Client: The target is a nuclear transport factor 2 family protein from Gammaproteobacteria: MKNKLLKIPVALGLALALSACGGPAEPEQTLEERVMARWQHMIERDFEAAWEYYTPGFQQTTPREDFADDMGRRPIRWQSSNLIRSECEKESCSVWVEVEYQPVGAPGPLREMRPVRINEERWLQIEGQWWFSPT
The starting nanobody, numbered sequentially along its chain: QVQLQESGGGLVQPGGSLRLSCAASGRTDGILAMSWFRQAPGKEREFVAVADWSGDSTFYADSVQGRFTVSRDDAKNTVYLQMNSLKPEDTAVYYCAILLLTEDYAIVFYWGQGTQVTVSA

Computed backbone of the complex, before any changes:
């Protein structure tokens, strides 16, 4: 009586299974990426896109179109932004962003000024994503 | 709101000096700049000088460069205009103005009430 070892080849279809199993998981953006992405939208005056970075609770109480209309009426132009630092505790971060402004509506040579100010922002991690919490 | 209070105007002879002051009070957390403008009768209001609160920069209109000096006192939220070698052409109402970042992240520009400077023989 001769016993033979039957080896069933394990099909390593991990790459195919990952590709076929409903596509890749959406990558999460880092805190820094989302902070700077929101500011880029504010600078470009794409306020509907900026709204997507606000907490779900804010979004439920402030419709996208109302947010965009409000931001668009403000006498302000954001020119550039620079992330200074962040300080995190678990799912809550304080973020300091240096923002350069153009003084719209200012007379004469004052329109050529580019004053800067550091803005302190609150960001919350909710179900694996970072959201801007205006307060 | 922010309130601006100018002082120091008056009558002076050509070649004389005056020092203007403007104190900001109320909601002053977001000062970006404080500045001086002037308006002579029948003319448009024109820029004179600015102190940038975000840095140490100052800037002057060509007509006053070398004669006027703007300075600030951060603790008092006050801007000064030292006016030397005054000329009849400097006769105007001088307005303090403030460039302010509000807590709603808007930039607004406020005028003071003005103070009269008269340069005549």
């Amino acid at each position: 009586m001769k016993n033979k070892l039957l080896k069933i080849p394990v099909a390593l279809g991990l790459a195919l299974a990952l590709s076929a199993c409903g596509g890749p998981a959406e990558p999460e953006q880092t805190l820094e990426e989302r902070v700077m992405a929101r500011w880029q939208h504010m600078i470009e005056r794409d306020f509907e896109a900026a709204w997507e970075y606000y907490t779900p609770g804010f979004q439920q109480t402030t419709p996208r179109e109302d947010f965009a209309d409000d931001m668009g009426r403000r006498p302000i132009r954001w020119q550039s932004s620079n992330l200074i630092r962040s300080e995190c505790e678990k799912e809550s971060c304080s973020v300091w962003v240096e923002v350069e402004y153009q003084p719209v509506g200012a007379p004469g040579p004052l329109r050529e000024m580019r004053p800067v100010r550091i803005n302190e922002e609150r960001w919350l991690q909710i179900e694996g994503q970072w959201w801007f919490s205006p307060t | 709101q922010v309130q601006l209070q100018e002082s120091g105007g008056g009558l002076v002879q050509p070649g004389g000096s005056l020092r203007l002051s403007c104190a900001a009070s109320g909601r002053t957390d977001g000062i970006l700049a404080m500045s001086w403008f002037r308006q002579a009768p029948g003319k448009e209001r024109e820029f004179v000088a600015v102190a940038d609160w975000s840095g140490d920069s100052t800037f002057y209109a060509d007509s006053v460069q070398g004669r006027f000096t703007v300075s600030r006192d951060d603790a008092k939220n006050t801007v000064y205009l030292q006016m030397n070698s005054l000329k009849p052409e400097d006769t105007a109402v001088y307005y303090c103005a403030i460039l302010l970042l509000t807590e709603d992240y808007a930039i607004v520009f406020y005028w003071g009430q003005g103070t009269q400077v008269t340069v005549s023989a």

Consultant: Every structure and effect here is computed by a model, not measured.

Client: Binder Ala33 in CDR1 touches target Met113, and Ile107 in CDR3 touches target Ile76, Tyr101 and Pro103. If we make A33L+I107L, do we lose affinity?

Consultant: No, we are predicted to gain it, and this becomes the template. Leu33 spans target Leu110, Met113 and Pro115, while Leu107 trades Tyr101 for Pro75 and Gly105. Fuller hydrophobic packing probably helps, though either mutation could be responsible.

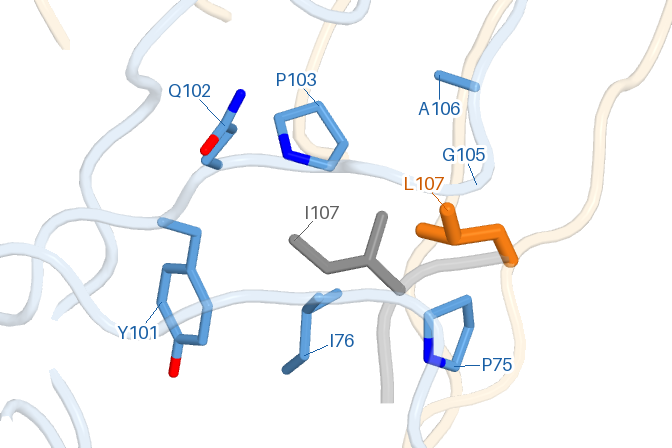
I107L near target Pro75, Ile76 and Pro103, with the old side chain gray, the new orange and the target blue. Each close-up shows one of several predicted models, with close polar atoms joined by dashes; the discussion ignores those that don't recur across predictions.

Client: In CDR3, Leu101 meets target Ile76 and Tyr101, and Leu107 meets Pro75, Ile76, Pro103 and Gly105. Is L101I+L107I going to bind worse?

Consultant: Yes, worse, in the prediction. Ile101 exchanges target Ile76 for Arg117, and Ile107 loses Pro103 and Gly105. Branching nearer the backbone may fit less well.

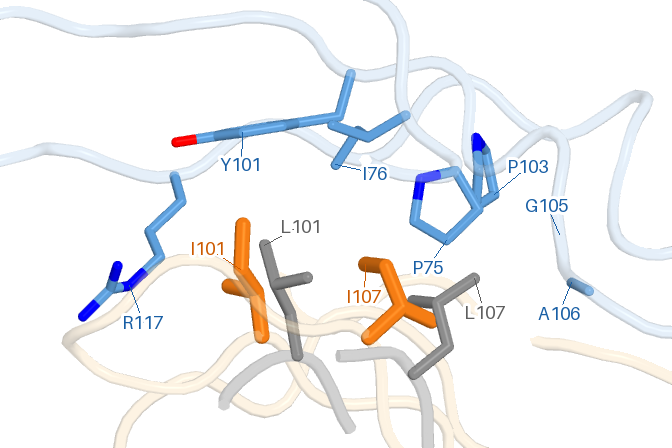
L101I+L107I near target Ile76, Tyr101 and Pro103.

Client: CDR1's Leu32 lies against target Pro115 and Arg117. Evaluate the effect of L32Y.

Consultant: Predicted affinity decreases. Tyr32 finds no stable contact, so the ring seems unable to take over leucine's packing.

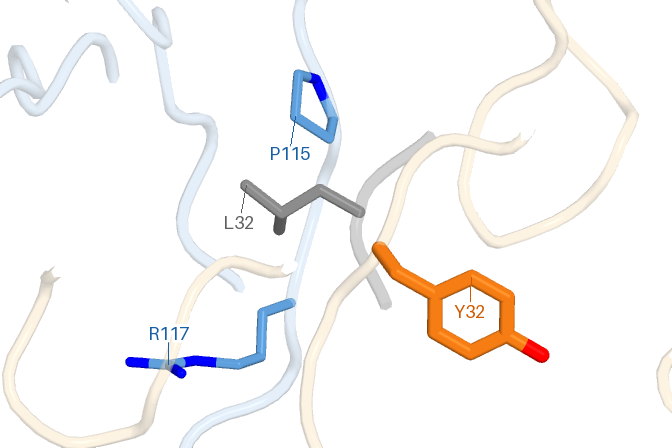
L32Y near target Pro115 and Arg117.

Client: How does L101I alone, at the contact with target Ile76 and Tyr101, fare against the template?

Consultant: About equally in the model, so the template stays. Ile101 keeps both contacts, which points to L107I as the likelier cause of that pair's loss.

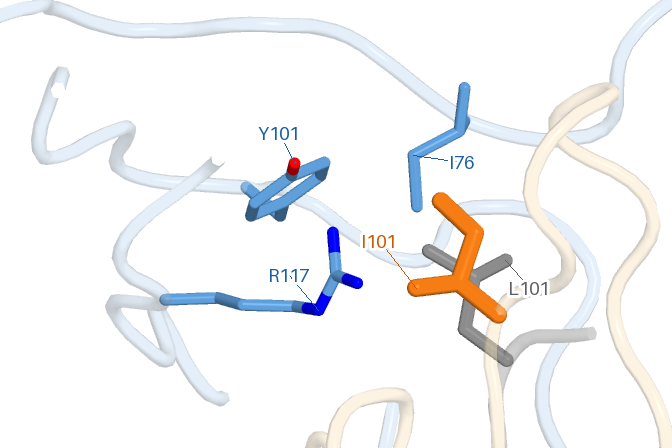
L101I near target Ile76 and Tyr101.

Client: CDR1's Asp29 has a backbone hydrogen bond with target Arg117. Is D29N likely to gain or lose affinity?

Consultant: Neither; predicted affinity holds, and we keep Asp29. Asn29 has no lasting contact, suggesting that bond contributes little here.

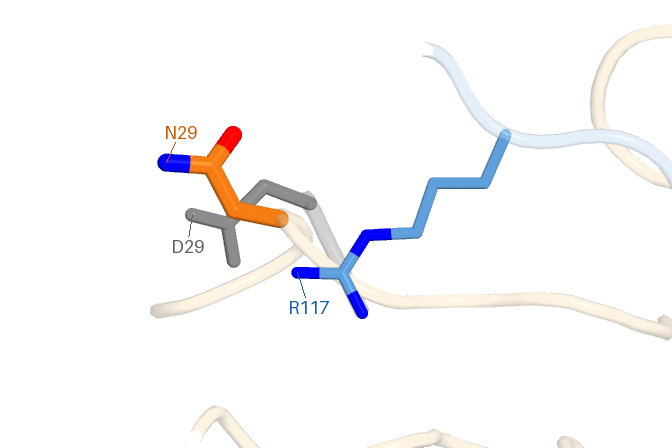
D29N near target Arg117.

Client: Leu33 nestles among target Leu110, Met113 and Pro115. If we make L33Y, do we lose affinity?

Consultant: Yes, predicted affinity falls sharply. The model cannot place the binder reliably; tyrosine is probably too bulky for this spot.

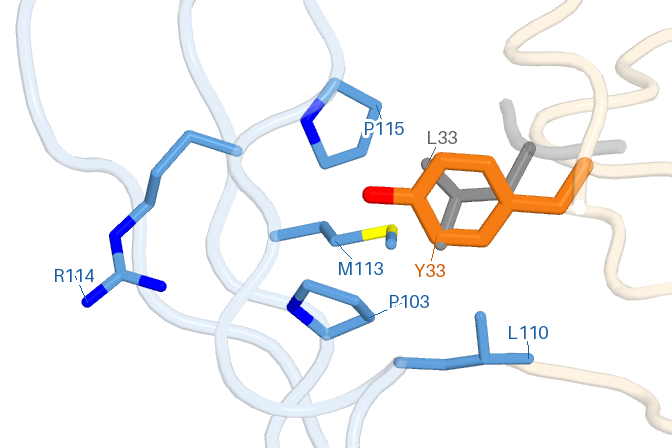
L33Y near target Leu110, Met113 and Pro115.

Client: CDR1's Ser35 grazes target Leu110, and Leu107 lies along Pro75, Ile76, Pro103 and Gly105. Will S35L+L107I bind worse?

Consultant: Yes, far worse by prediction, with no dependable binding arrangement. The earlier design with L107I suffered less, so crowding by Leu35 may add to the damage.

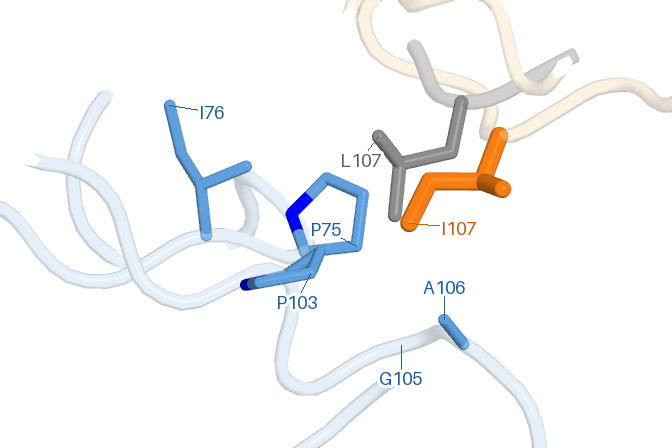
L107I near target Pro75, Ile76 and Pro103.

Client: CDR1's Ile31 brushes target Arg117, and CDR3's Phe109 rests on target Leu110. What is the effect of I31Y+F109V?

Consultant: None discernible on predicted affinity, so neither is kept. Tyr31 makes no consistent contact, Val109 touches target Pro107 instead, and Leu101 gains a backbone hydrogen bond with target Arg117. Gains and losses may cancel.

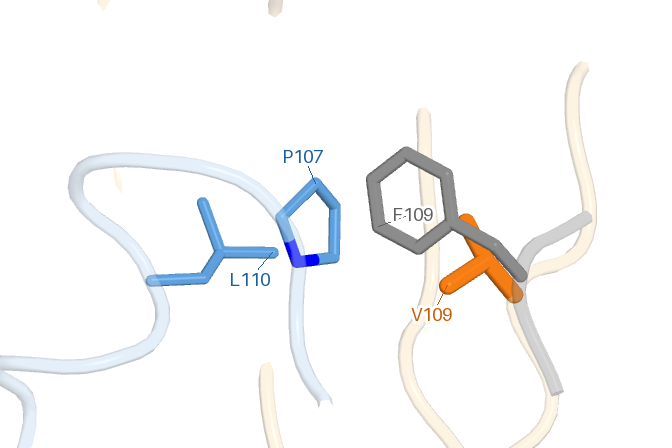
F109V near target Pro107 and Leu110.

Client: Leu32 contacts target Pro115 and Arg117, while CDR2's Ser57 hardly reaches target Met113. Could you describe how L32E+S57L fares?

Consultant: It fares worse in the model. Glu32 forms a salt bridge with target Arg117 and a hydrogen bond with Tyr101, and Leu57 leans on Met113. Those polar bonds may not repay the lost Pro115 packing, but the mutations aren't separated.

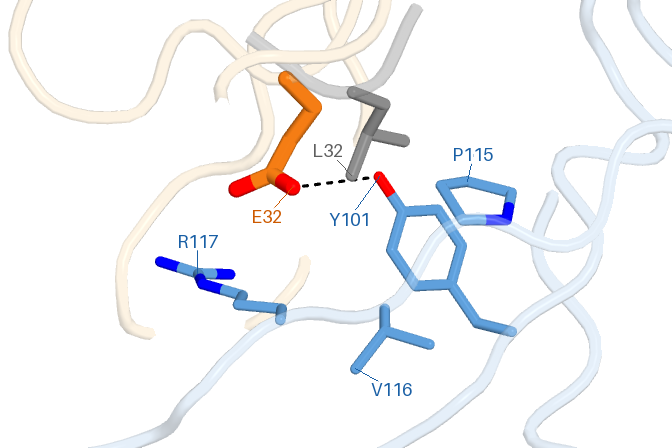
L32E near target Tyr101, Pro115 and Arg117.

Client: Leu33 sits against target Leu110, Met113 and Pro115, and CDR2's Gly55 skims target Val116. Assess L33E+G55P.

Consultant: It is predicted to lose a great deal of affinity, and no reliable complex emerges. Burying a charge among hydrophobic residues could be costly, as could stiffening the loop with proline.

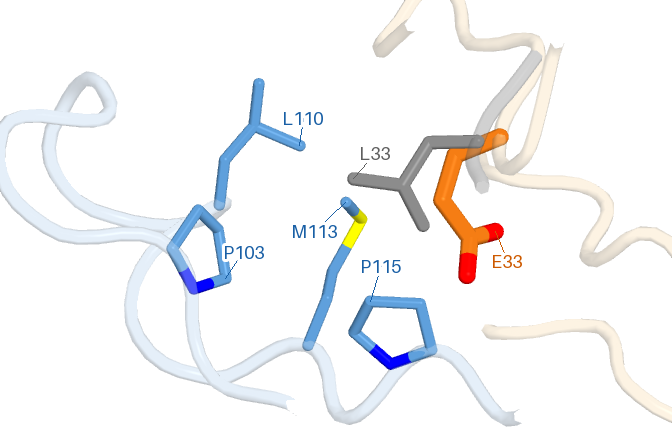
L33E near target Leu110, Met113 and Pro115.

Client: Take Leu33 in that same patch, and CDR2's Ser54, just touching target Val116 and Arg117. Do we lose affinity with L33F+S54E?

Consultant: Yes, heavily in the prediction, and the binder's placement is uncertain. That echoes L33Y, suggesting rings don't fit there, though Glu54 may contribute.

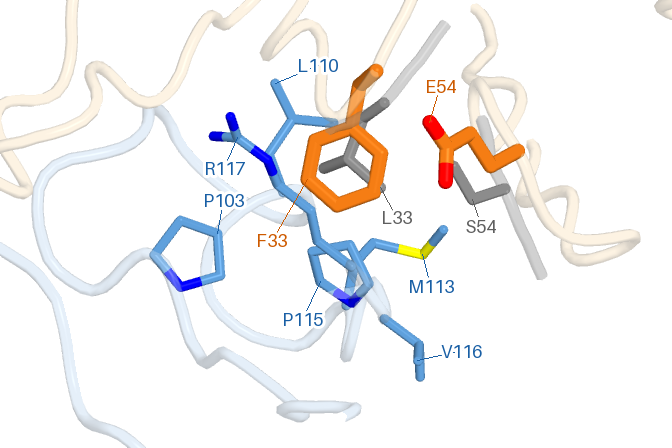
L33F+S54E near target Met113, Pro115 and Val116.

Client: Ser57 has only slight contact with target Met113. Is S57E going to bind worse?

Consultant: No, it is predicted to bind far better, and becomes the template. Glu57 settles against target Met113. Binder Leu32, Phe37 and Ala106 pick up target Tyr101, Pro107 and Pro75 respectively, while Leu107 sheds several contacts. Glu57 forms no salt bridge, and the contacts don't readily explain so large a gain.

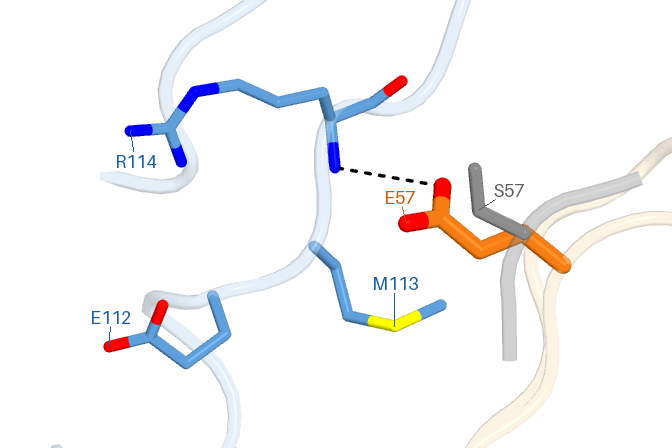
S57E near target Glu112, Met113 and Arg114.

Client: In CDR3, Leu99 touches target Pro103, and Leu101 now touches target Tyr101 and Arg117. Evaluate L99M+L101Q.

Consultant: Predicted affinity decreases steeply. Met99 adds target Ala106, while Gln101 hydrogen-bonds to Tyr101 and swaps Arg117 for Ile76. A polar amide may suit this greasy surface poorly, but either mutation could be at fault.

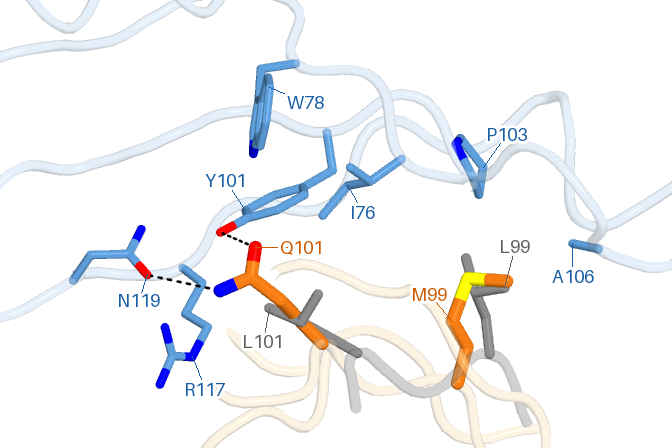
L99M+L101Q near target Ile76, Tyr101 and Pro103.

Client: Phe109 now covers target Ala106, Pro107 and Leu110. How does F109L compare with the template?

Consultant: It fares worse in the model. Leu109 keeps only Pro107, and the contacts that binder Leu32, Phe37 and Ala106 gained with S57E disappear. The ring may support this arrangement, although valine was tolerated alongside I31Y in the earlier template.

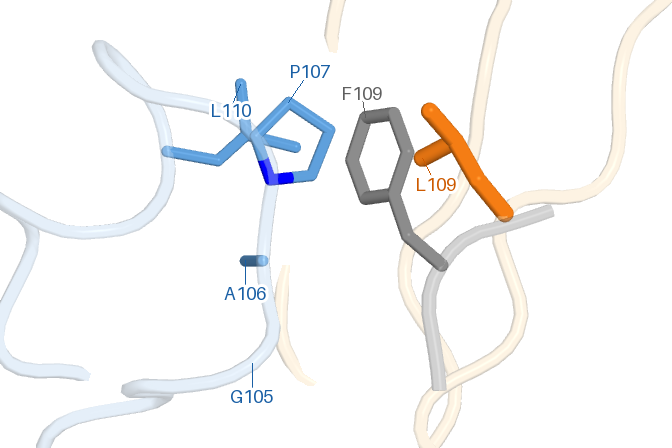
F109L near target Ala106, Pro107 and Leu110.

Client: Glu57 rests on target Met113, and Phe109 on Ala106, Pro107 and Leu110. Is E57S+F109L likely to gain or lose?

Consultant: It is expected to lose affinity. Ser57 scarcely reaches Met113, and the other contacts change as with F109L alone, so the reversion's own cost is unclear.

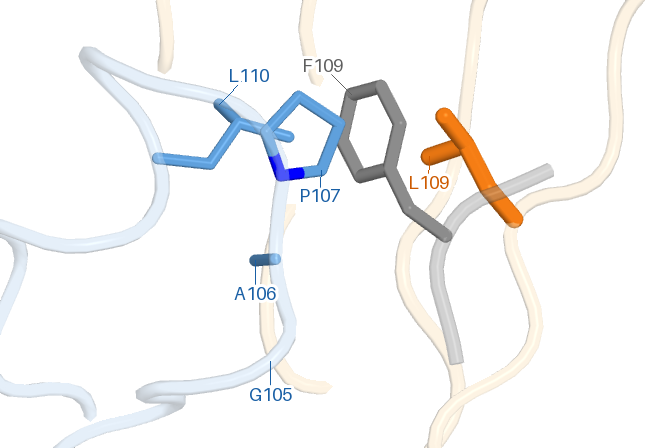
F109L near target Gly105, Pro107 and Leu110.

Client: CDR3's Asp104 has a backbone hydrogen bond with target Arg74. Leu107 bonds backbone to backbone with target Pro75 and touches Ile76 and Val104. If we make D104E+L107W, does affinity fall?

Consultant: Yes, predicted affinity falls greatly. Trp107 spreads over target Ile76 and Pro103 through Ala106, but both hydrogen bonds vanish. The added bulk may displace the loop, though Glu104 could share the blame.

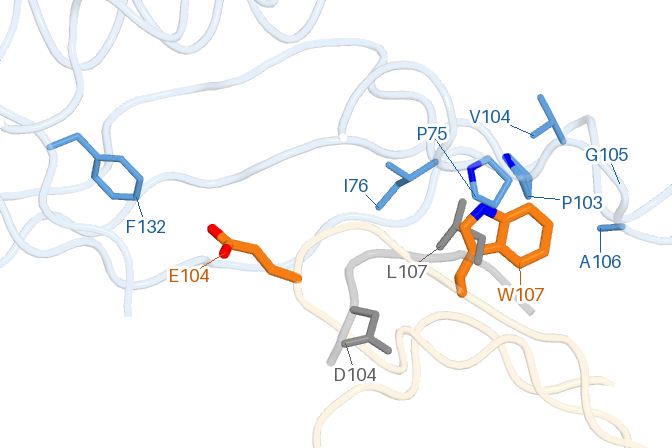
D104E+L107W near target Pro75, Ile76 and Val104.

Client: Ser54 now has no regular contact, and CDR3's Tyr105 grazes target Arg74 and Ile76. Will S54N+Y105D bind worse?

Consultant: No, better by prediction, making it the template. Asn54 lies against target Val116 and hydrogen-bonds to its backbone. Asp105 forms a salt bridge with target Arg74, and Asp29 gains one with target Arg117. Both mutations plausibly turn idle positions into polar anchors, but their shares are unknown.

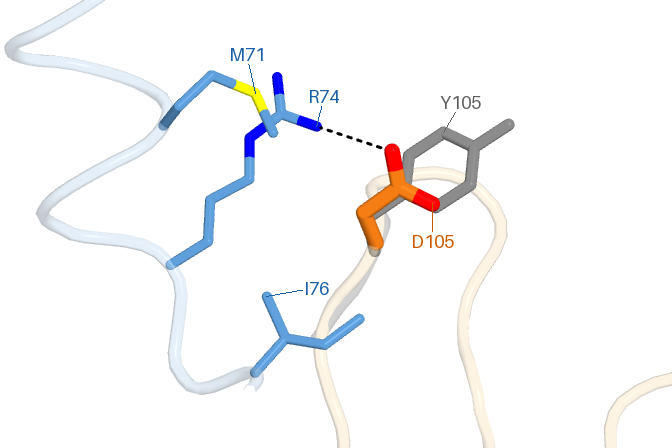
Y105D near target Met71, Arg74 and Ile76.

Client: Leu32 contacts target Tyr101, Pro115 and Arg117, and CDR2's Asp52 touches Pro115. What does L32I+D52N do to affinity?

Consultant: Predicted affinity decreases. Asn52 still touches Pro115, but Ile32 loses Arg117, and Asp29's salt bridge goes too. A looser hold on target Arg117 is a possible cause.

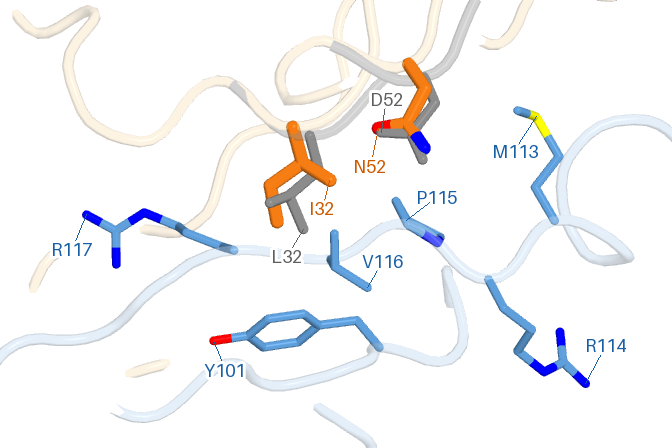
L32I+D52N near target Tyr101, Pro115 and Arg117.

Client: Which design is best overall?

Consultant: The one carrying A33L+S54N+S57E+Y105D+I107L. It is predicted to bind far better than the start, with a confidently modelled interface: QVQLQESGGGLVQPGGSLRLSCAASGRTDGILLMSWFRQAPGKEREFVAVADWNGDETFYADSVQGRFTVSRDDAKNTVYLQMNSLKPEDTAVYYCAILLLTEDDALVFYWGQGTQVTVSA

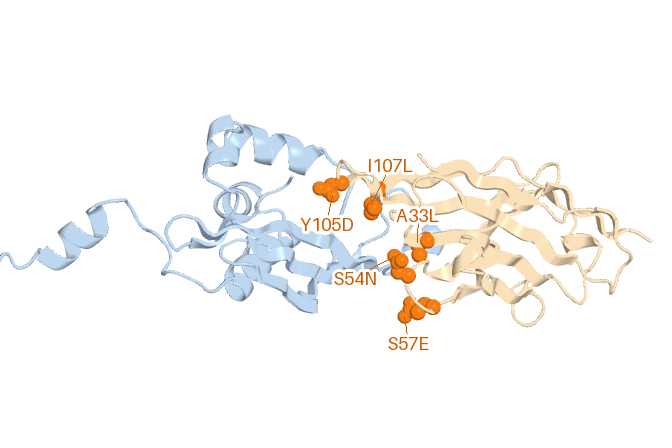
The whole final complex, target pale blue and binder pale orange, with side chains that differ from the start as orange spheres.

Client: What does this target want from a binder?

Consultant: The predictions favor a close-fitting hydrophobic center. Binder Leu33, Phe37, Phe47, Val50 and Phe109 cover the target stretch from Pro107 to Pro115. Leu32 and Leu101 meet target Tyr101 and Arg117, Leu99 meets Pro103, and Leu107 meets Ile76 and Val104. Isoleucine also appears acceptable at binder position 101.

Around that center, they favor Glu57 beside target Met113, Asn54 at the Val116 backbone, and acidic Asp105 and Asp29 facing Arg74 and Arg117, although Asp29's charge seemed dispensable earlier.

They disfavor tyrosine at binder positions 32 and 33, and leucine at 109. On evidence from paired mutations only, also avoid phenylalanine at 33, glutamate at 32 or 33, leucine at 35, glutamine at 101, and isoleucine or tryptophan at 107.